Researcher: The target is a DUF1488 family protein, with this sequence: MSFQLVSPISLHDRAKTMIEFEAEYDGKPLVCSISRRVLEQLGNRDGASTEELLKLFEEHRPTIAAMVRKKYEVGVVDFVGKVVVTTADLNRRGVVALS

The starting design is an 88-residue minibinder: MQIIRDGDLEVTVSVPQESDDMVSLDILIYNKKTGQYLQGYYPVLKKSRRDKEEVERMVRLMIRRLGFNASVELVIRGRDVNLSVKVN

Co-folded model of the target and the binder:
Amino acid sequence: MSFQLVSPISLHDRAKTMIEFEAEYDGKPLVCSISRRVLEQLGNRDGASTEELLKLFEEHRPTIAAMVRKKYEVGVVDFVGKVVVTTADLNRRGVVALS
Amino acid sequence: MQIIRDGDLEVTVSVPQESDDMVSLDILIYNKKTGQYLQGYYPVLKKSRRDKEEVERMVRLMIRRLGFNASVELVIRGRDVNLSVKVN
């Protein structure tokens, strides 16, 4: 069993709120997204540009991978099976990545 | 953050990002009996009836997939976001 984040990362955003990317779990592609706000909180920034968000993604790749893997293994997906990483996944009190 | 509980159905609504014109809704739906989840993340124009109705529709669909029938209403007034969920 293996898990990794796959390049390339594409921006997909009607409201510029999400970055879409692909992961691989045990050889299978997994569609994912992560909100800009998560990346900004990981980097202690506000108002990050698109270029800054991509850099923050790369800087925090292991953390993002851990959150995606955890959500997928628990079964937290959206209506079409996408793993969506939000600031709720950063909330220590809720530990919402598991529930 | 808003938590709505009705029997085995639990709906959590968070607003991780907001501006004068937009709100992002993070909606997590959980069936306590089965342990199943569904999540939706929805950027909503505060003045768009279409956007609000789409969220209501998607939440109803997610709830139904988890085994419930419910009425869903989303009200956004300024900075206040209220999701109403009532199992039928």

Modeller: All structures and binding effects discussed here are model predictions, not experimental findings.

Researcher: Binder Y37, on strand 4, rests against target V74 and V76. What does Y37M do?

Modeller: The variant ranks worse than the start, which remains the parent sequence. M37 only grazes target G75, V76 and V77, suggesting that a flexible chain covers this nonpolar patch less well than a broad ring.

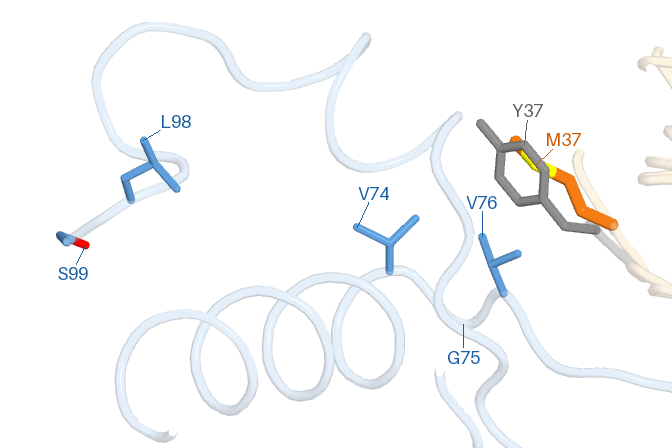
Y37M near target V74 and V76, with the old side chain gray, the new one orange and target residues blue. Dashes in these pictures mark polar contacts in a single prediction; the discussion ignores those that don't recur across predictions.

Researcher: What about Y37S with M58Y, where the binder's helical methionine touches target F79?

Modeller: Predicted affinity is far lower, and the binder has no reliable placement. Serine may leave the valines uncovered, or tyrosine may crowd F79.

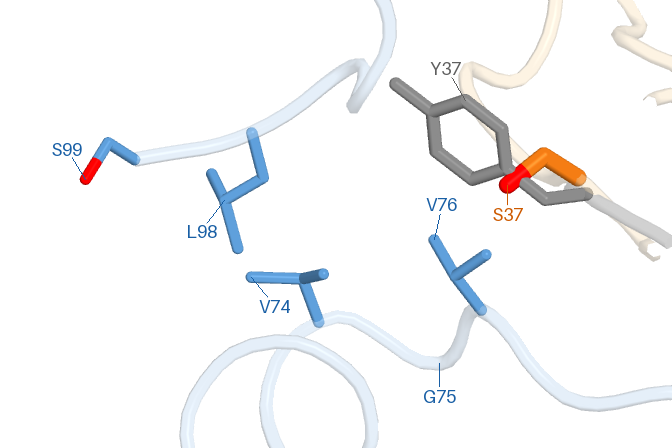
Y37S beside target V74, G75 and V76.

Researcher: Binder D26 hydrogen-bonds to target T86, while binder R65 lies against target F79 and hydrogen-bonds to its backbone. How does D26E with R65H fare?

Modeller: It ranks far worse, with no dependable pose. A longer acid and a shorter replacement for arginine could each miss their partners.

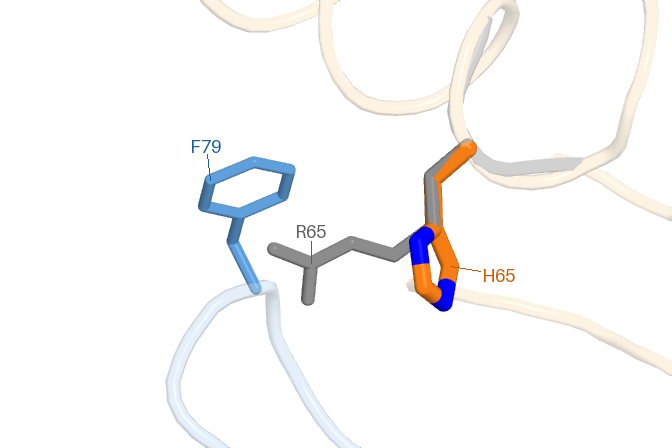
R65H near target F79, with the variant overlaid on the earlier design's pose.

Researcher: Binder Y41 sits against target M18 and T86. What if Y41F accompanies D26S?

Modeller: The predicted effect is strongly negative, and the binding geometry is uncertain. Losing the carboxylate and the tyrosine hydroxyl may disturb the polar fit around T86, though their effects cannot be separated.

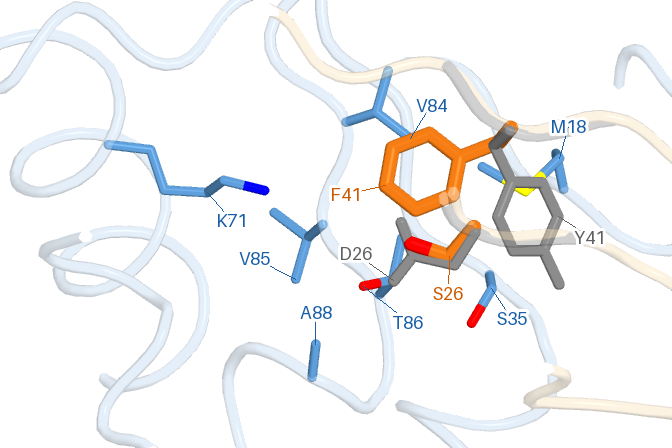
Y41F and D26S near target M18 and T86, with the variant overlaid on the earlier design's pose.

Researcher: Binder M62 also meets target F79. What happens with M62I?

Modeller: Predicted affinity is much lower. I62 still touches F79, but binder M58 no longer does. Isoleucine branches close to the backbone, which may upset how the helix fits around the ring.

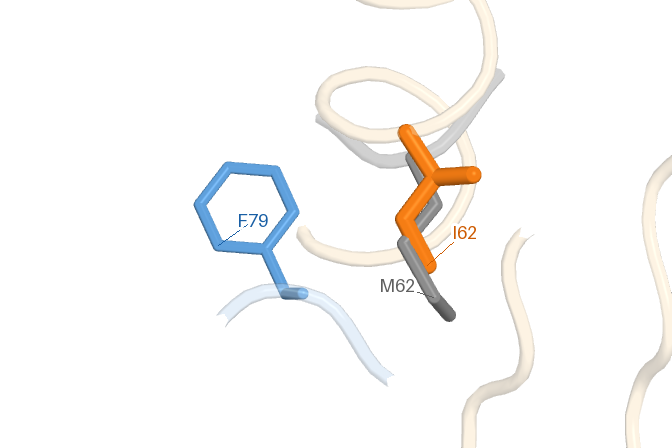
M62I beside target F79.

Researcher: On binder strand 2, S14 has no stable partner, and Q17 skims target T17, R36 and R37. What do S14D and Q17E give?

Modeller: This variant ranks better, so both edits enter the parent sequence. E17 settles against target R37, while D14 has no lasting contact. Negative charge plausibly suits this arginine-bearing surface, but neither edit can be credited alone.

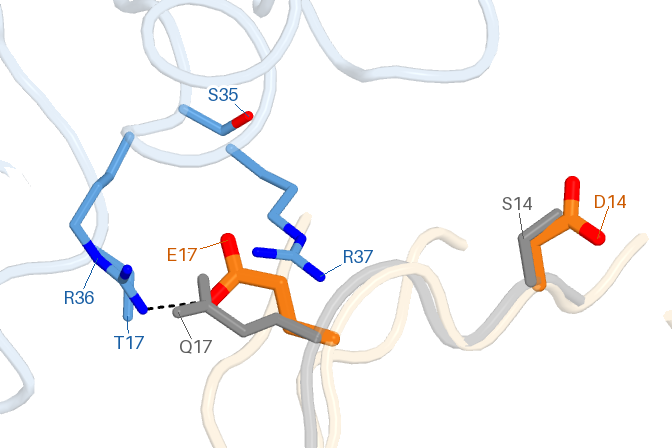
Q17E and S14D with target T17, R36 and R37.

Researcher: How about R65M, replacing the binder arginine that holds target F79 and its backbone?

Modeller: The predicted effect is negative. M65 only brushes F79, and its side chain cannot donate the hydrogen bond, which probably contributes.

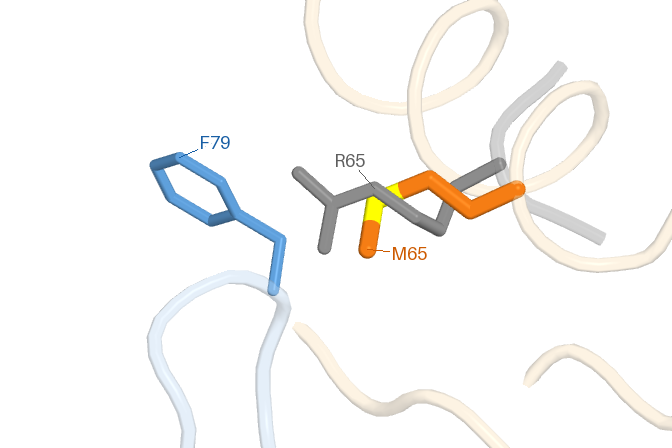
R65M beside target F79.

Researcher: Binder E17 leans on target R37, and binder M22 just reaches target A15. What follows from E17R with M22E?

Modeller: The pair ranks far worse and yields no trustworthy pose. Repulsion between binder R17 and target R37 is a reasonable guess, although M22E may contribute.

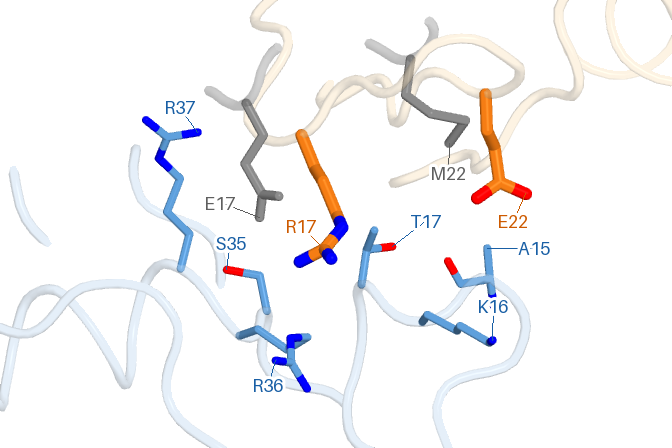
E17R and M22E near target A15, R36 and R37.

Researcher: In this parent sequence, Y37 covers target V74 and V76 and hydrogen-bonds to the backbone of target L98. What about Y37K, with R65K at the contact with target F79?

Modeller: Predicted affinity is far lower. K65 preserves the packing and hydrogen bond at F79, whereas K37 keeps only V76. That points toward the lost tyrosine without isolating it.

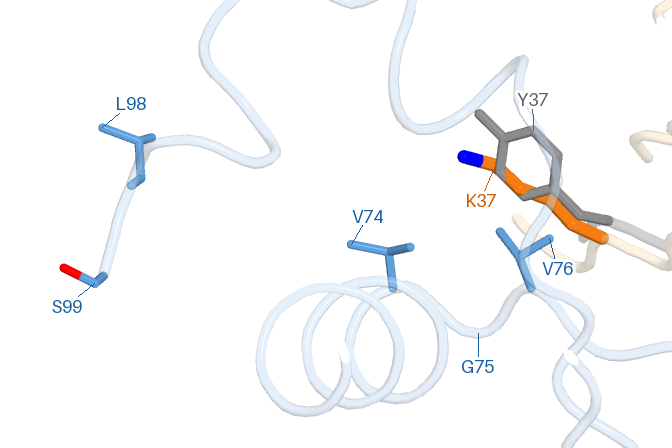
Y37K near target V74, V76 and L98.

Researcher: And R65G, removing that side chain from beside target F79?

Modeller: It ranks worse. G65 makes no persistent contact, and binder M58 also loses F79. Glycine may loosen the helix as well as remove the hydrogen bond.

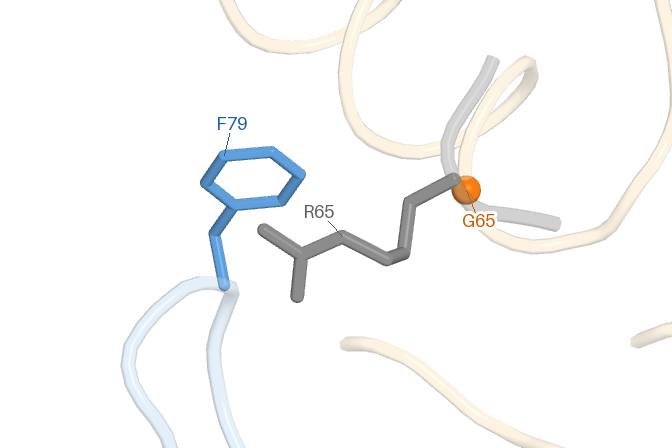
R65G beside target F79.

Researcher: Binder L61 touches target F79, and binder D26 bonds to target T86. How do D26N and L61V do together?

Modeller: Their predicted effect is negative. V61 still meets F79, and binder Q39 gains a hydrogen bond to the backbone of target V84, but N26 merely skims target T86 and A88. The lost aspartate bond seems the likelier cause.

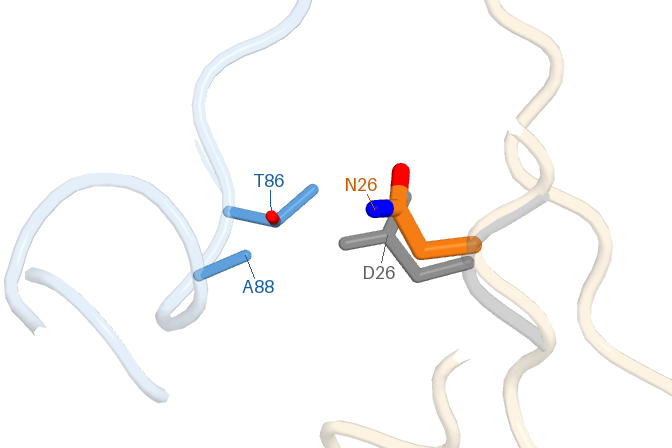
D26N near target T86 and A88.

Researcher: At those same binder positions, what about D26E with L61N?

Modeller: That ranks far worse, with no reliable placement. Glutamate may be too long for target T86, and asparagine too small and polar for this side of target F79.

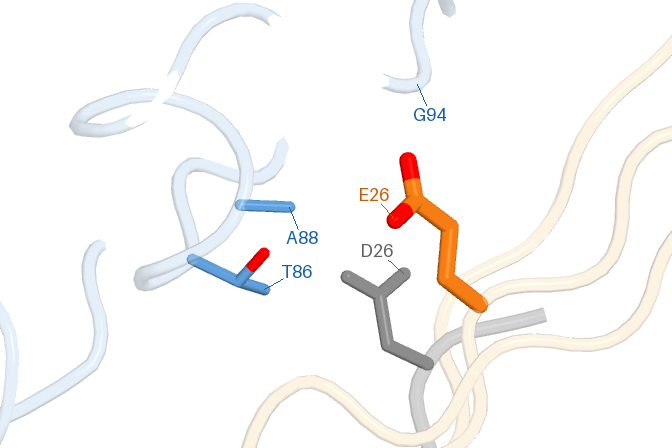
D26E near target T86, A88 and G94.

Researcher: Binder P43 lightly touches target A15 and T17. What does P43A do alongside L61I, next to target F79?

Modeller: Predicted affinity is about unchanged, and neither edit is kept. A43 grazes target R14 and A15, and I61 maintains the F79 contact. A similarly sized hydrophobic residue appears acceptable at 61.

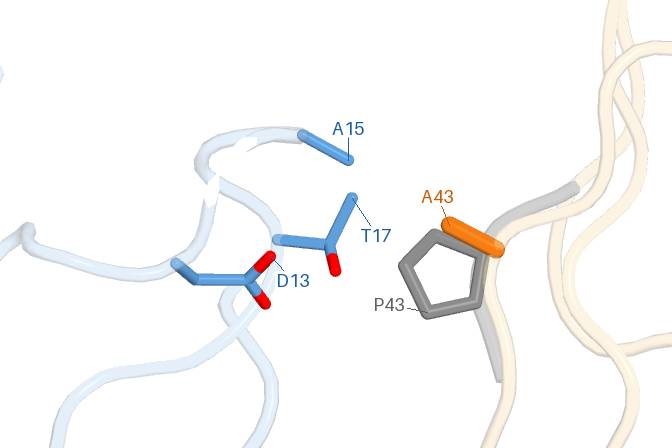
P43A near target D13, A15 and T17.

Researcher: What if Y37H replaces the binder's ring on target V74 and V76, while M58Y changes a contact with target F79?

Modeller: The predicted effect is strongly negative, leaving the pose uncertain. Smaller, more polar histidine may cover the valines poorly, but the extra bulk at 58 could also be responsible.

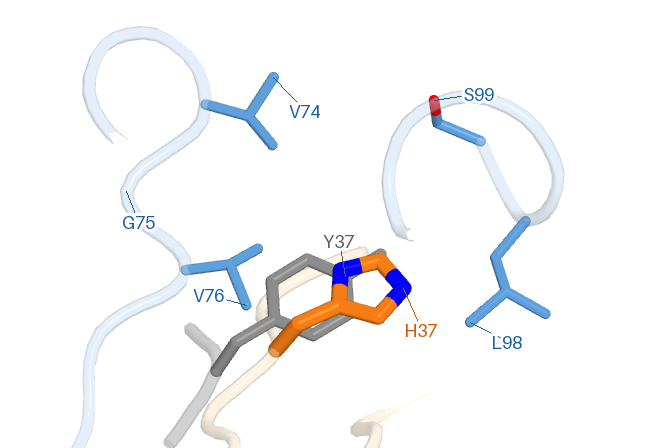
Y37H near target V74, V76 and L98.

Researcher: Binder M22 has a glancing contact with target A15. How does M22L compare?

Modeller: It ranks about level, and the parent sequence keeps methionine. L22 has no consistent partner, so that contact probably contributes little.

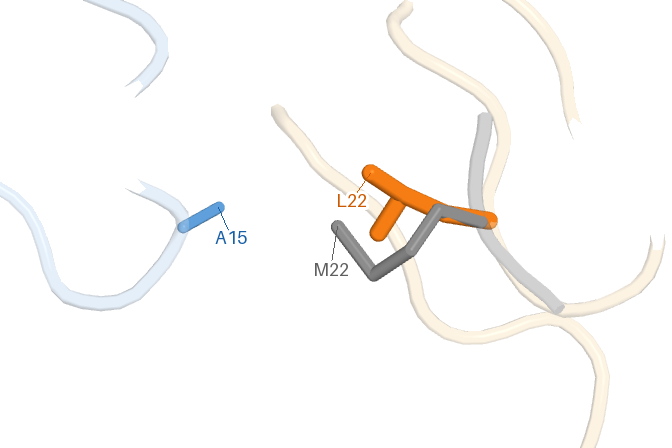
M22L near target A15.

Researcher: Binder P16 only brushes target R37 and T87 in this parent sequence. What does P16D do?

Modeller: Predicted affinity is higher, and the edit is carried forward. D16 hydrogen-bonds to target S35 and to both the side chain and backbone of target T87, resting against that threonine. Binder D14 gains a salt bridge to target R92, and binder Y41 reaches target V84, though binder L38 leaves target V77. The carboxylate likely helps by accepting hydrogen bonds that proline's ring cannot.

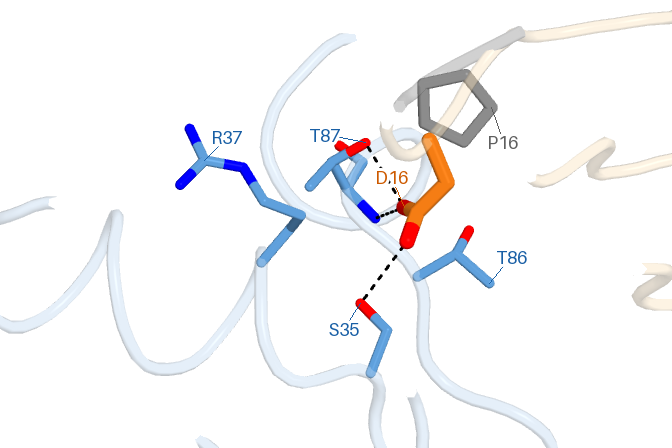
P16D among target S35, R37 and T87.

Researcher: Binder Q39 hydrogen-bonds to target K71 and pairs backbones with target V77, while binder D51 forms a salt bridge with target R14. What about Q39Y with D51W?

Modeller: The variant ranks far worse. Y39 keeps the backbone pairing and lies against target V76, D78 and V84, but loses K71, and W51 finds no stable partner. Binder D14 trades target R92 for A88, binder L28 meets target V76, and binder L38 leaves target D78. The added packing apparently cannot replace the lost polar interactions.

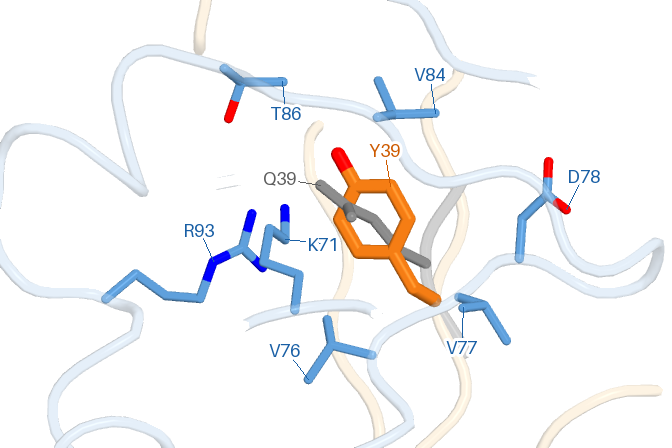
Q39Y among target K71, V76, V77, D78 and V84.

Researcher: Binder D16 bonds to target S35 and T87, and binder E17 contacts target R37. How does D16H with E17Q fare?

Modeller: Predicted affinity is lower. H16 touches R37 and bonds to T87 but loses S35, while Q17 makes a backbone hydrogen bond with R37. Binder E18 gains contact with target T17 and a salt bridge to R37, but binder D14 loses target R92, and binder L38 shifts from target D78 and F79 to V77. Removing both acids seems to cost more than the rearrangement recovers.

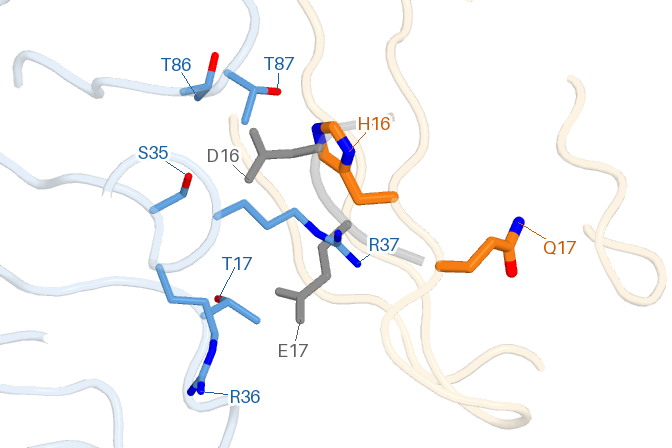
D16H and E17Q near target S35, R37 and T87.

Researcher: What does M62Q do where the binder's methionine meets target F79?

Modeller: The predicted effect is roughly neutral, and the edit is not kept. Q62 still lies against F79, and binder Q39 gains a hydrogen bond to the backbone of target V84. Given M62I, a flexible chain without branching near the backbone may matter more here than hydrophobicity.

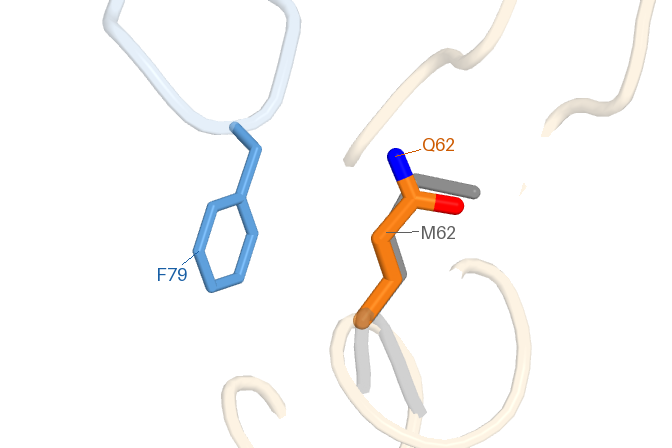
M62Q beside target F79.

Researcher: Which design is best overall?

Modeller: The one carrying S14D, P16D and Q17E ranks far better than the start and has a confidently predicted interface: MQIIRDGDLEVTVDVDEESDDMVSLDILIYNKKTGQYLQGYYPVLKKSRRDKEEVERMVRLMIRRLGFNASVELVIRGRDVNLSVKVN

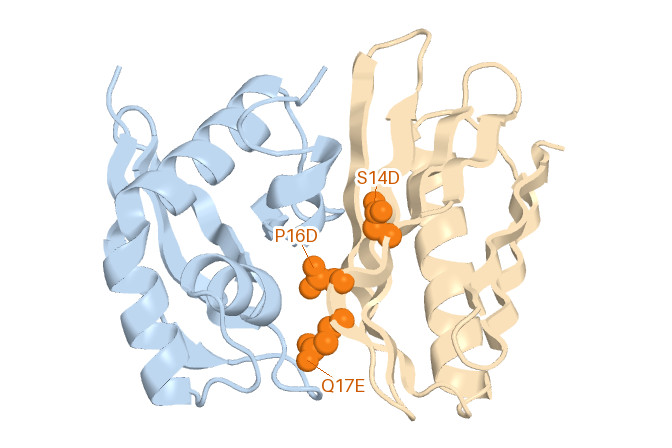
The final complex, with the target pale blue, the binder pale orange and side chains that differ from the start as orange spheres.

Researcher: What does this target want from a binder?

Modeller: The predictions favor an acidic binder strand 2, with D14 facing target R92, D16 bonding to target S35 and T87, and E17 against target R37. They also favor keeping the binder's short D26 and aromatic Y41 at target T86, its Y37 ring over target V74 and V76, its polar Q39 at target K71 and V77, and its acidic D51 opposite target R14. Several of these preferences rest only on paired edits.

Around target F79, they favor flexible binder side chains at 58 and 62, a leucine-sized hydrophobe at 61 and a long hydrogen-bond donor such as R65. They argue against branching near the backbone at 62, shrinking Y37, removing the strand's negative charge, or trading polar partners for aromatic bulk.